# Mutations in a nanobody designed against Hymenobacter TonB

Target, the energy transducer TonB from an unclassified Hymenobacter (possibly a single domain): MVKPDEPARPVGGTEAFFAWIQENQKYPALARQRKVEGRVMMEFIVEKDGSLVEPKVIKRLGSGLDEEALRLIKAAPKWTPARYKGQPMKQKMVLPVVFQL

Starting nanobody, 123 residues: QVQLQESGGGLVQAGGSLRLSCTASGRTSGIDQMGWFRQAPGKEREFVATVLFVLGLTDYADSVKGRFTISRDNAKNTVYLQMNSLKPEDTAVYYCAAGEVVFSPDEEYYDYWGQGTQVTVSS

Residues were numbered sequentially along each chain, without an antibody numbering scheme. The site on TonB comprised helical residues T14, E15 and F18, strand residues R39, M41, K92 to P96 and V98, and loop residues K3, P7 to P10 and W79. In the starting design, the nanobody's CDR1 met target R9 and T14, CDR2 bridged the helix and strands, and CDR3 ran along target V94 and reached K3 and P7.

All structures and binding effects described here were predicted by computation, and none was measured in the laboratory. Each candidate was made from the current lead, the best design up to that point, and compared with it. Mutations always refer to the nanobody.

## L57E

The L57E candidate was predicted to engage TonB less strongly than the starting design. In CDR2, L57 had rested against target P96, and with glutamate there the complex could not be modelled reliably. Replacing a nonpolar contact with a charge may have been costly in this background, but no structure confirmed it. The lead was unchanged.

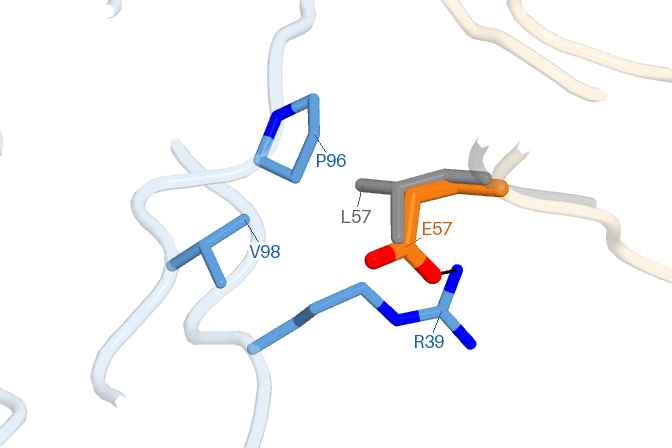
L57E near target R39, P96 and V98, with the old side chain in gray, the new one in orange and target residues in blue. In every panel, a dashed line is a polar contact in that particular model; the discussion ignores those that don't recur across predictions.

## S104V/Y110E

Given S104V/Y110E, predicted binding dropped, and the pair was discarded. Both CDR3 residues had been peripheral, S104 grazing target V94 and Y110 grazing target K3. A valine beside a valine and an acid beside a lysine looked complementary, yet no dependable binding arrangement emerged, and neither mutation could be singled out.

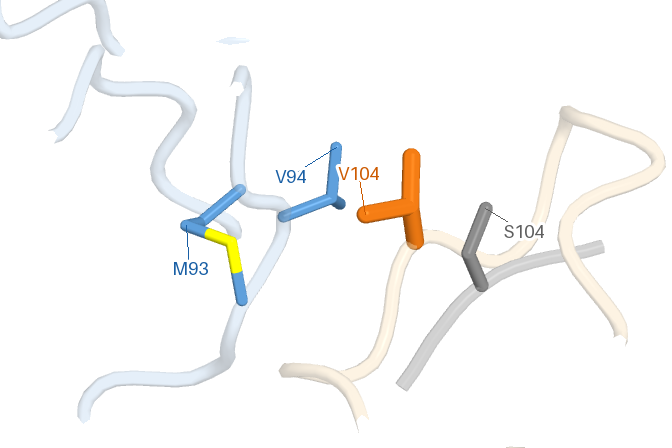
S104V near target M93 and V94, with the candidate overlaid on the earlier design's pose.

## L55N

As a result of L55N, computed affinity decreased. L55 in CDR2 had leaned on the ring of target F18, and the candidate's placement on TonB was uncertain. A polar amide was plausibly a poor substitute against that aromatic surface, and leucine stayed.

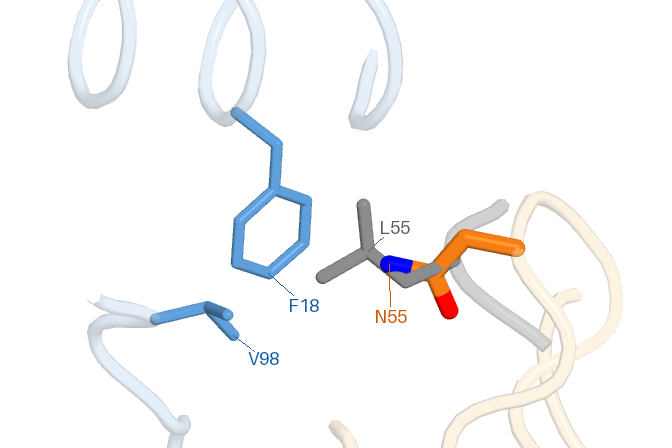
L55N near target F18 and V98, with the candidate overlaid on the earlier design's pose.

## Y110V

The Y110V candidate was modelled as neither stronger nor weaker than the lead. Where tyrosine had only brushed target K3, V110 made a backbone hydrogen bond to it, while nanobody V101 lost contact with target T14. The tyrosine ring therefore seemed dispensable, but the mutation was not adopted.

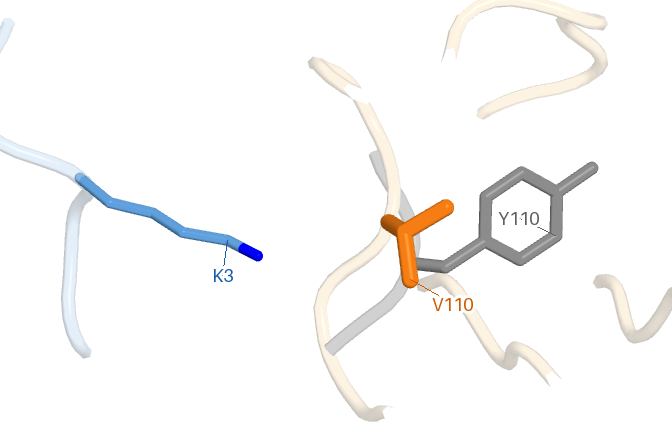
Y110V beside target K3.

## Q33V/T58R

If tested, Q33V/T58R was expected to come out far ahead of the starting design, and it became the current lead. Position 33 in CDR1 had no steady contact with TonB before or after, and R58 in CDR2 kept the backbone hydrogen bond that threonine had made to target R39.

The differences lay elsewhere. Nanobody L57 gained contact with target R39, and V102 with target M93 and V94. Three links disappeared, from nanobody G30, V101 and F103 to target R9, T14 and R39 respectively. The pair may have acted indirectly by resettling the loops, though the contacts neither explained the size of the gain nor showed which mutation mattered.

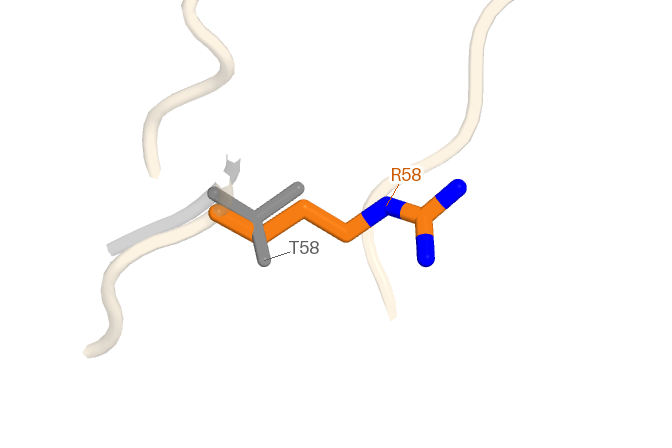
T58R, with no target residue close enough to be drawn.

## E100Y

E100Y was predicted to benefit binding and was carried into the lead. Both glutamate and tyrosine at this CDR3 position lay against target P7, while neighbouring V101 regained target T14 and let go of R9. Aromatic rings pair well with proline, so tyrosine probably covered that surface better than an acid had.

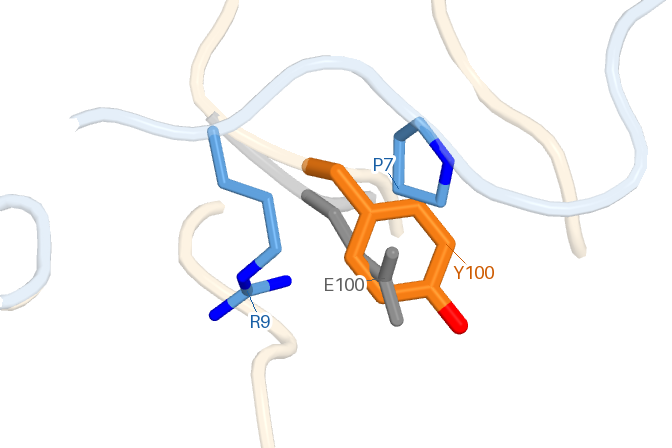
E100Y beside target P7 and R9.

## L55F

The L55F candidate engaged TonB far less strongly than the lead in the prediction, and was dropped. Phenylalanine still touched target F18, but nanobody V101 lost target T14, and V102 lost target M93 and V94. The larger ring may have shifted the nanobody enough to loosen CDR3. Taken with L55N, this suggested that the position needed leucine's shape as well as its nonpolar character.

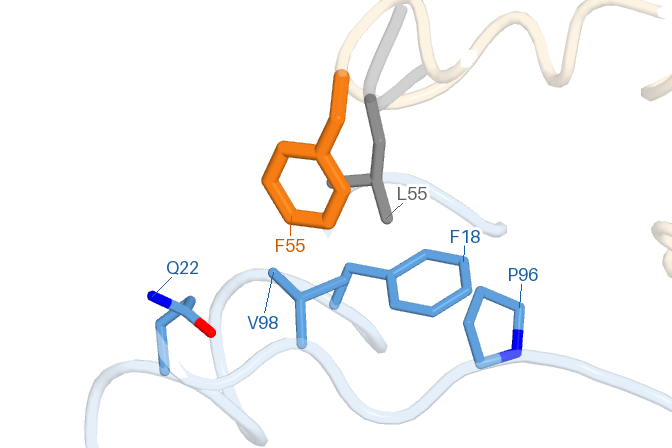
L55F among target F18, Q22, P96 and V98.

## G30T/D59G

With G30T/D59G, modelled binding dropped sharply, leaving the lead as it was. The backbone of G30 in CDR1 had hydrogen-bonded to target R9 in the lead, whereas threonine only grazed that residue. In CDR2, glycine removed the faint contact of D59 with target R39. Nanobody Y109 gained target K92, but V102 lost target M93 and V94. Either a branched residue in CDR1 or added flexibility in CDR2 could have been responsible.

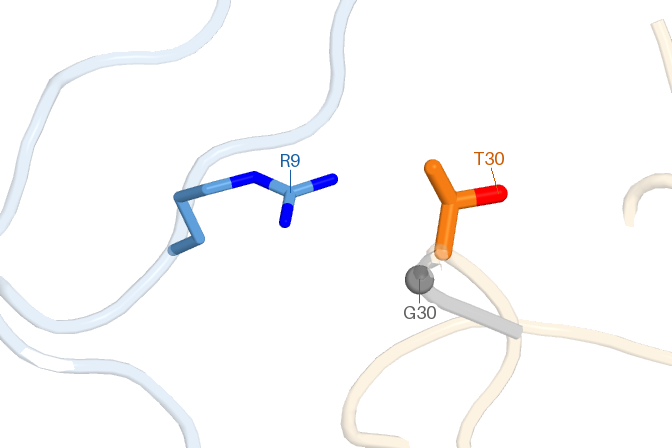
G30T beside target R9.

## V102S

As a result of V102S, predicted affinity increased greatly, and this candidate became the current lead. Valine in CDR3 had made nonpolar contacts with target M93 and V94. Serine stayed against V94 and added a hydrogen bond to its backbone, next to the backbone pairing already made by nanobody F103.

Nanobody V101 also recovered target R9, while E108 formed a salt bridge with target K92 and Y109 settled against the same lysine. A small hydroxyl side chain probably satisfied the strand's exposed backbone while letting the rest of CDR3 sit closely.

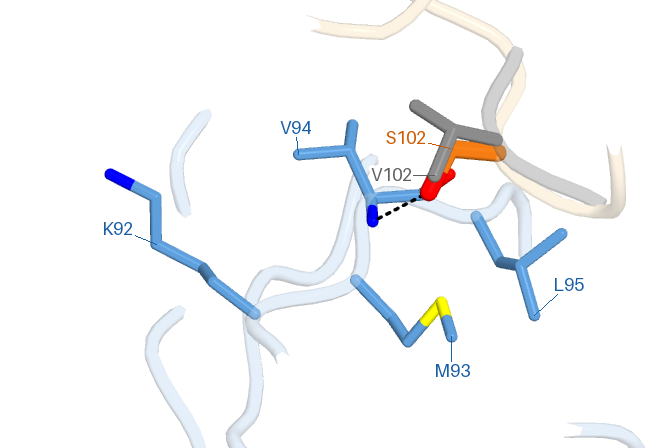
V102S alongside target K92, M93, V94 and L95.

## S102E

Built from the new lead, S102E was computed to be much the weaker binder, so serine was retained. Glutamate still hydrogen-bonded to the backbone of target V94 and touched both M93 and V94, but nanobody V101 lost target R9, T14 and L95. The hydrogen bond alone was evidently insufficient, and the longer, charged side chain may have unseated its neighbour.

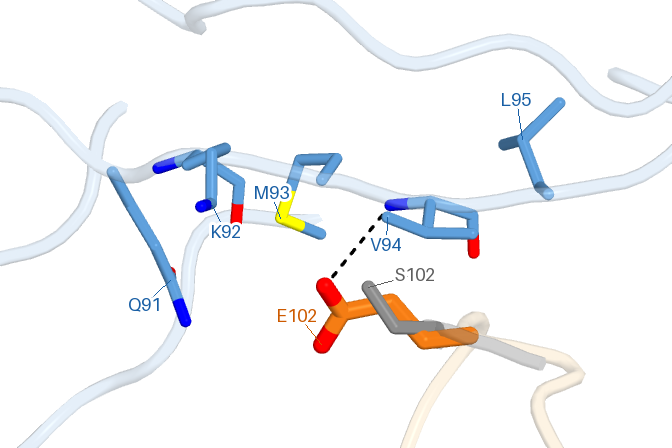
S102E alongside target Q91, K92, M93, V94 and L95.

## F103W

If tested, F103W was expected to come out level with the lead, and it was not taken forward. Tryptophan preserved this CDR3 position's contacts with target M41 and P96 and its backbone hydrogen bond with V94, and also reached R39. Nanobody V101 exchanged target L95 for P10, while E108 and Y109 both lost target K92. The larger ring seemed to fit, with gains and losses roughly cancelling.

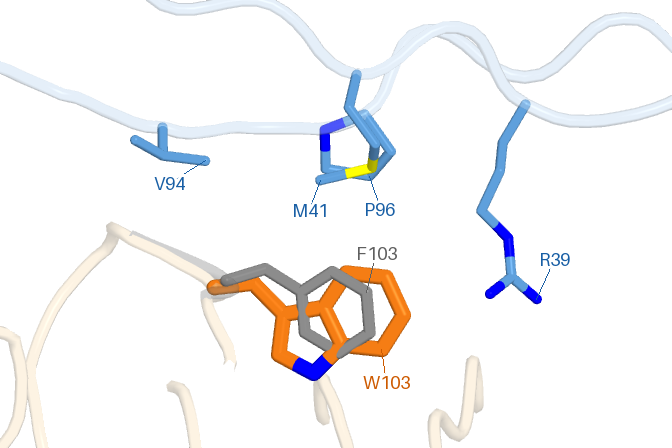
F103W among target R39, M41, V94 and P96.

## L52M/V101P

L52M/V101P was predicted to be strongly detrimental to binding and was discarded. Methionine in CDR2 kept leucine's contacts with target F18 and P96, although nanobody V54 lost F18. In CDR3, V101 had touched target R9, T14, W79, M93 and L95, and proline retained only W79 and M93. That pointed toward proline, which also restricts the backbone and lacks an amide hydrogen, but the two mutations were not separated.

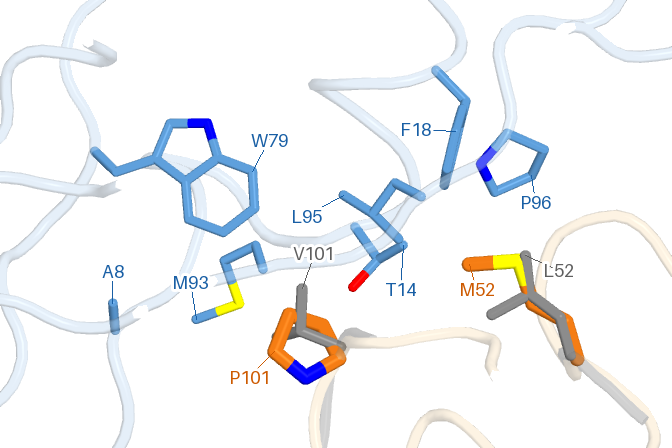
V101P and L52M among target A8, T14, F18, W79, M93, L95 and P96.

## R58T/S102V

The R58T/S102V candidate, which restored two starting residues, was predicted to engage TonB far less strongly than the lead. Position 58 kept its backbone hydrogen bond to target R39. Valine at 102 touched target M93 and V94 but gave up serine's hydrogen bond, and nanobody E108 and Y109 lost target K92. This largely mirrored V102S, so losing serine could account for the drop, leaving the role of R58 unresolved. Neither reversion was kept.

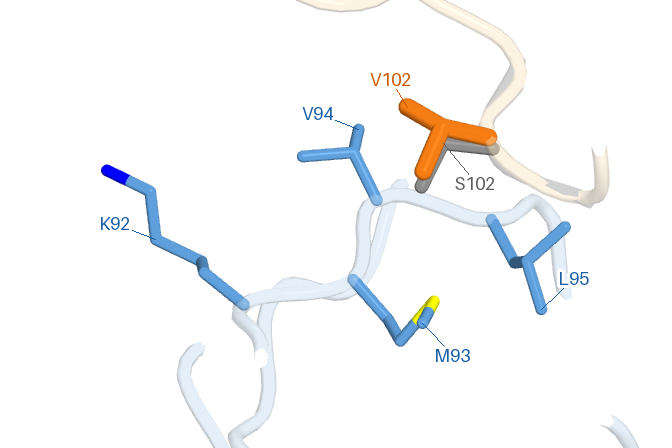
S102V alongside target K92, M93, V94 and L95.

## L55H/Y109R

Given L55H/Y109R, computed binding fell steeply, and the lead stood. Histidine remained against target F18. In CDR3, Y109 had covered target K92 and V94, whereas arginine merely skimmed K92 and M93. Nanobody E108 lost its salt bridge to K92, and S102 lost its close fit against V94. A positive charge beside the lysine and a polar ring beside F18 were both plausible causes.

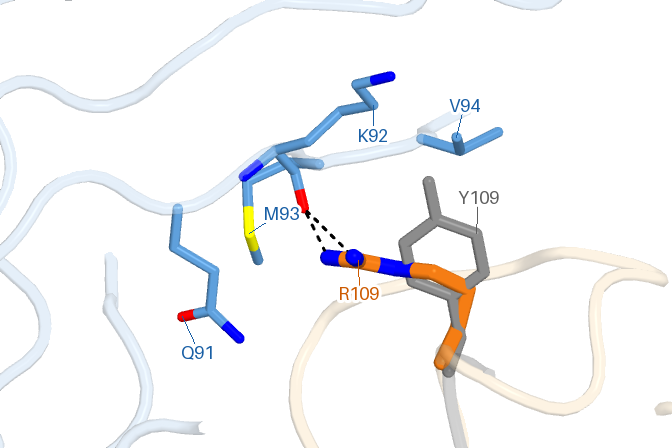
Y109R near target Q91, K92, M93 and V94.

## L57E in the Q33V/T58R/E100Y/V102S background

When L57E was made in this lead, predicted affinity held, and leucine was kept. L57 had lain against target R39 and P96, while glutamate formed a salt bridge with R39 and touched V98. Nanobody D59 also formed a salt bridge with R39, and F103 gained contact with it. These interactions may have offset the lost P96 contact. The same mutation had lowered predicted binding in the starting design, so its effect depended on the surrounding sequence.

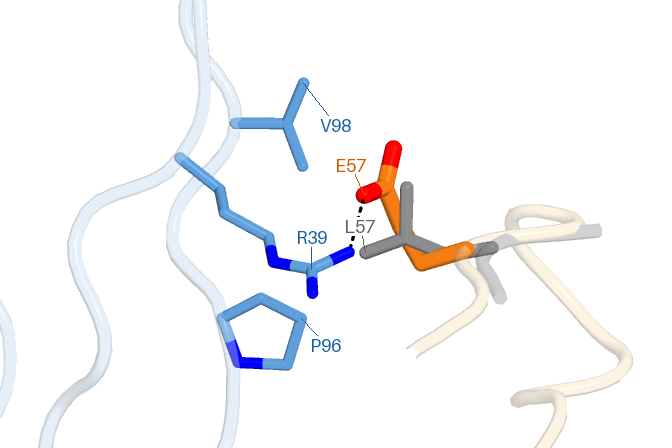
L57E near target R39, P96 and V98.

## L57I

The L57I candidate was modelled as neither a stronger nor a weaker binder and did not replace the lead. Isoleucine met target R39 and P96 just as leucine had. This part of the interface appeared indifferent to where the side chain branched.

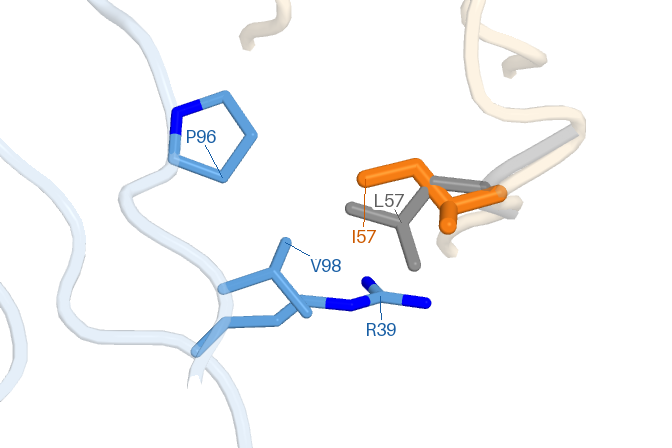
L57I near target R39, P96 and V98.

## G30S

If tested, G30S was expected to finish level with the lead, so glycine remained. Serine preserved the backbone hydrogen bond to target R9, showing that this contact did not require glycine. It had been lost with threonine, although D59G was also present in that candidate.

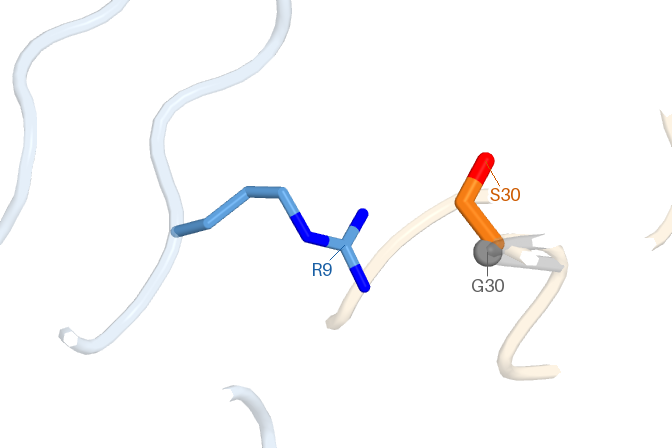
G30S beside target R9.

## L52W

L52W was predicted to be detrimental to binding and was not adopted. Tryptophan kept leucine's contacts with target F18 and P96, and nanobody L55 and F103 gained target V98 and R39 respectively. However, nanobody V101 lost target T14 and L95, and the salt bridge from E108 to target K92 broke. The bulky ring may have been accommodated at the expense of CDR3.

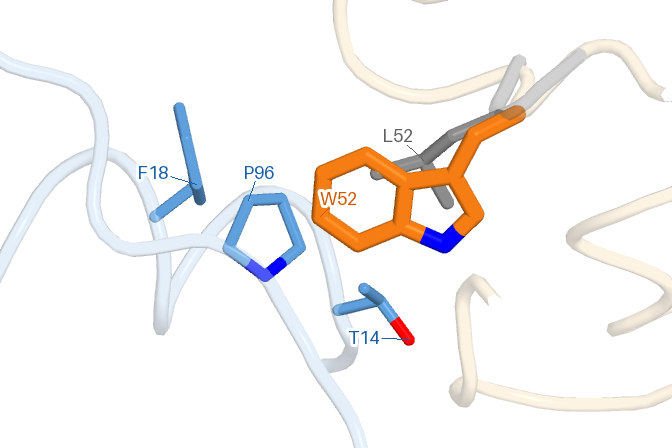
L52W among target T14, F18 and P96.

## V54I/L55F

The V54I/L55F candidate was computed to engage TonB less strongly than the lead and was set aside. I54 kept valine's contacts with target T14, E15 and F18, and F55 touched V98 as well as F18. Nanobody Y110 gained a backbone hydrogen bond to target K3, but G30 and V101 both lost target R9, and L52 lost target F18. Extra bulk against the helix may have displaced these contacts. This agreed with L55F in an earlier lead, while the effect of V54I alone remained unknown.

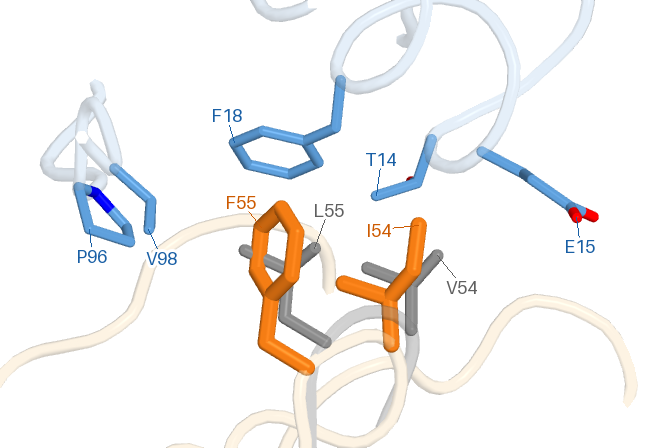
V54I and L55F among target T14, E15, F18, P96 and V98.

## The resulting design

The best design carried Q33V/T58R/E100Y/V102S. It was predicted to bind far better than the starting nanobody, and its interface was modelled with confidence.

Final nanobody: QVQLQESGGGLVQAGGSLRLSCTASGRTSGIDVMGWFRQAPGKEREFVATVLFVLGLRDYADSVKGRFTISRDNAKNTVYLQMNSLKPEDTAVYYCAAGYVSFSPDEEYYDYWGQGTQVTVSS

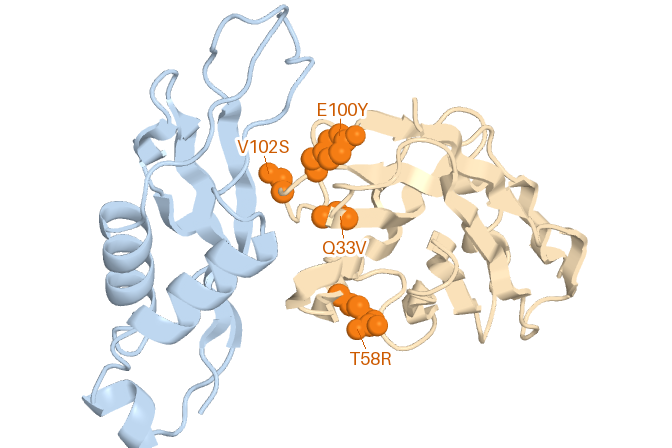
The whole final complex, with TonB in pale blue, the nanobody in pale orange and side chains that differ from the start as orange spheres.

## What the predictions favored for this target

The predictions favored a CDR3 fitted closely along the target's K92 to P96 strand. That meant a small hydrogen-bonding serine at nanobody position 102 and an aromatic residue at 103, either phenylalanine or tryptophan, over target M41 and P96. Nanobody V101 linked the strand to target R9, T14 and W79, and tyrosine was preferred to glutamate at 100, against target P7. Nanobody E108 and Y109 engaged target K92, and D111 paired with target K3.

Around target F18, the favored arrangement was the modest aliphatic cluster of nanobody L52, V54 and L55. In CDR1, G30 or S30 offered a backbone hydrogen bond to target R9, beside the salt bridge from D32, which was never varied. V33 and R58 were favored as a pair, for reasons the contacts left unclear. Position 57 accepted isoleucine or glutamate in the improved background, and 110 accepted valine in the starting one.

The predictions argued against tryptophan at 52, asparagine or phenylalanine at 55, and valine or glutamate at 102. T30, P101 and R109 were also suspect, though each appeared only alongside another mutation. Larger side chains often kept or added local contacts while CDR3 lost its own, so the models favored preserving the fit of that loop over adding bulk.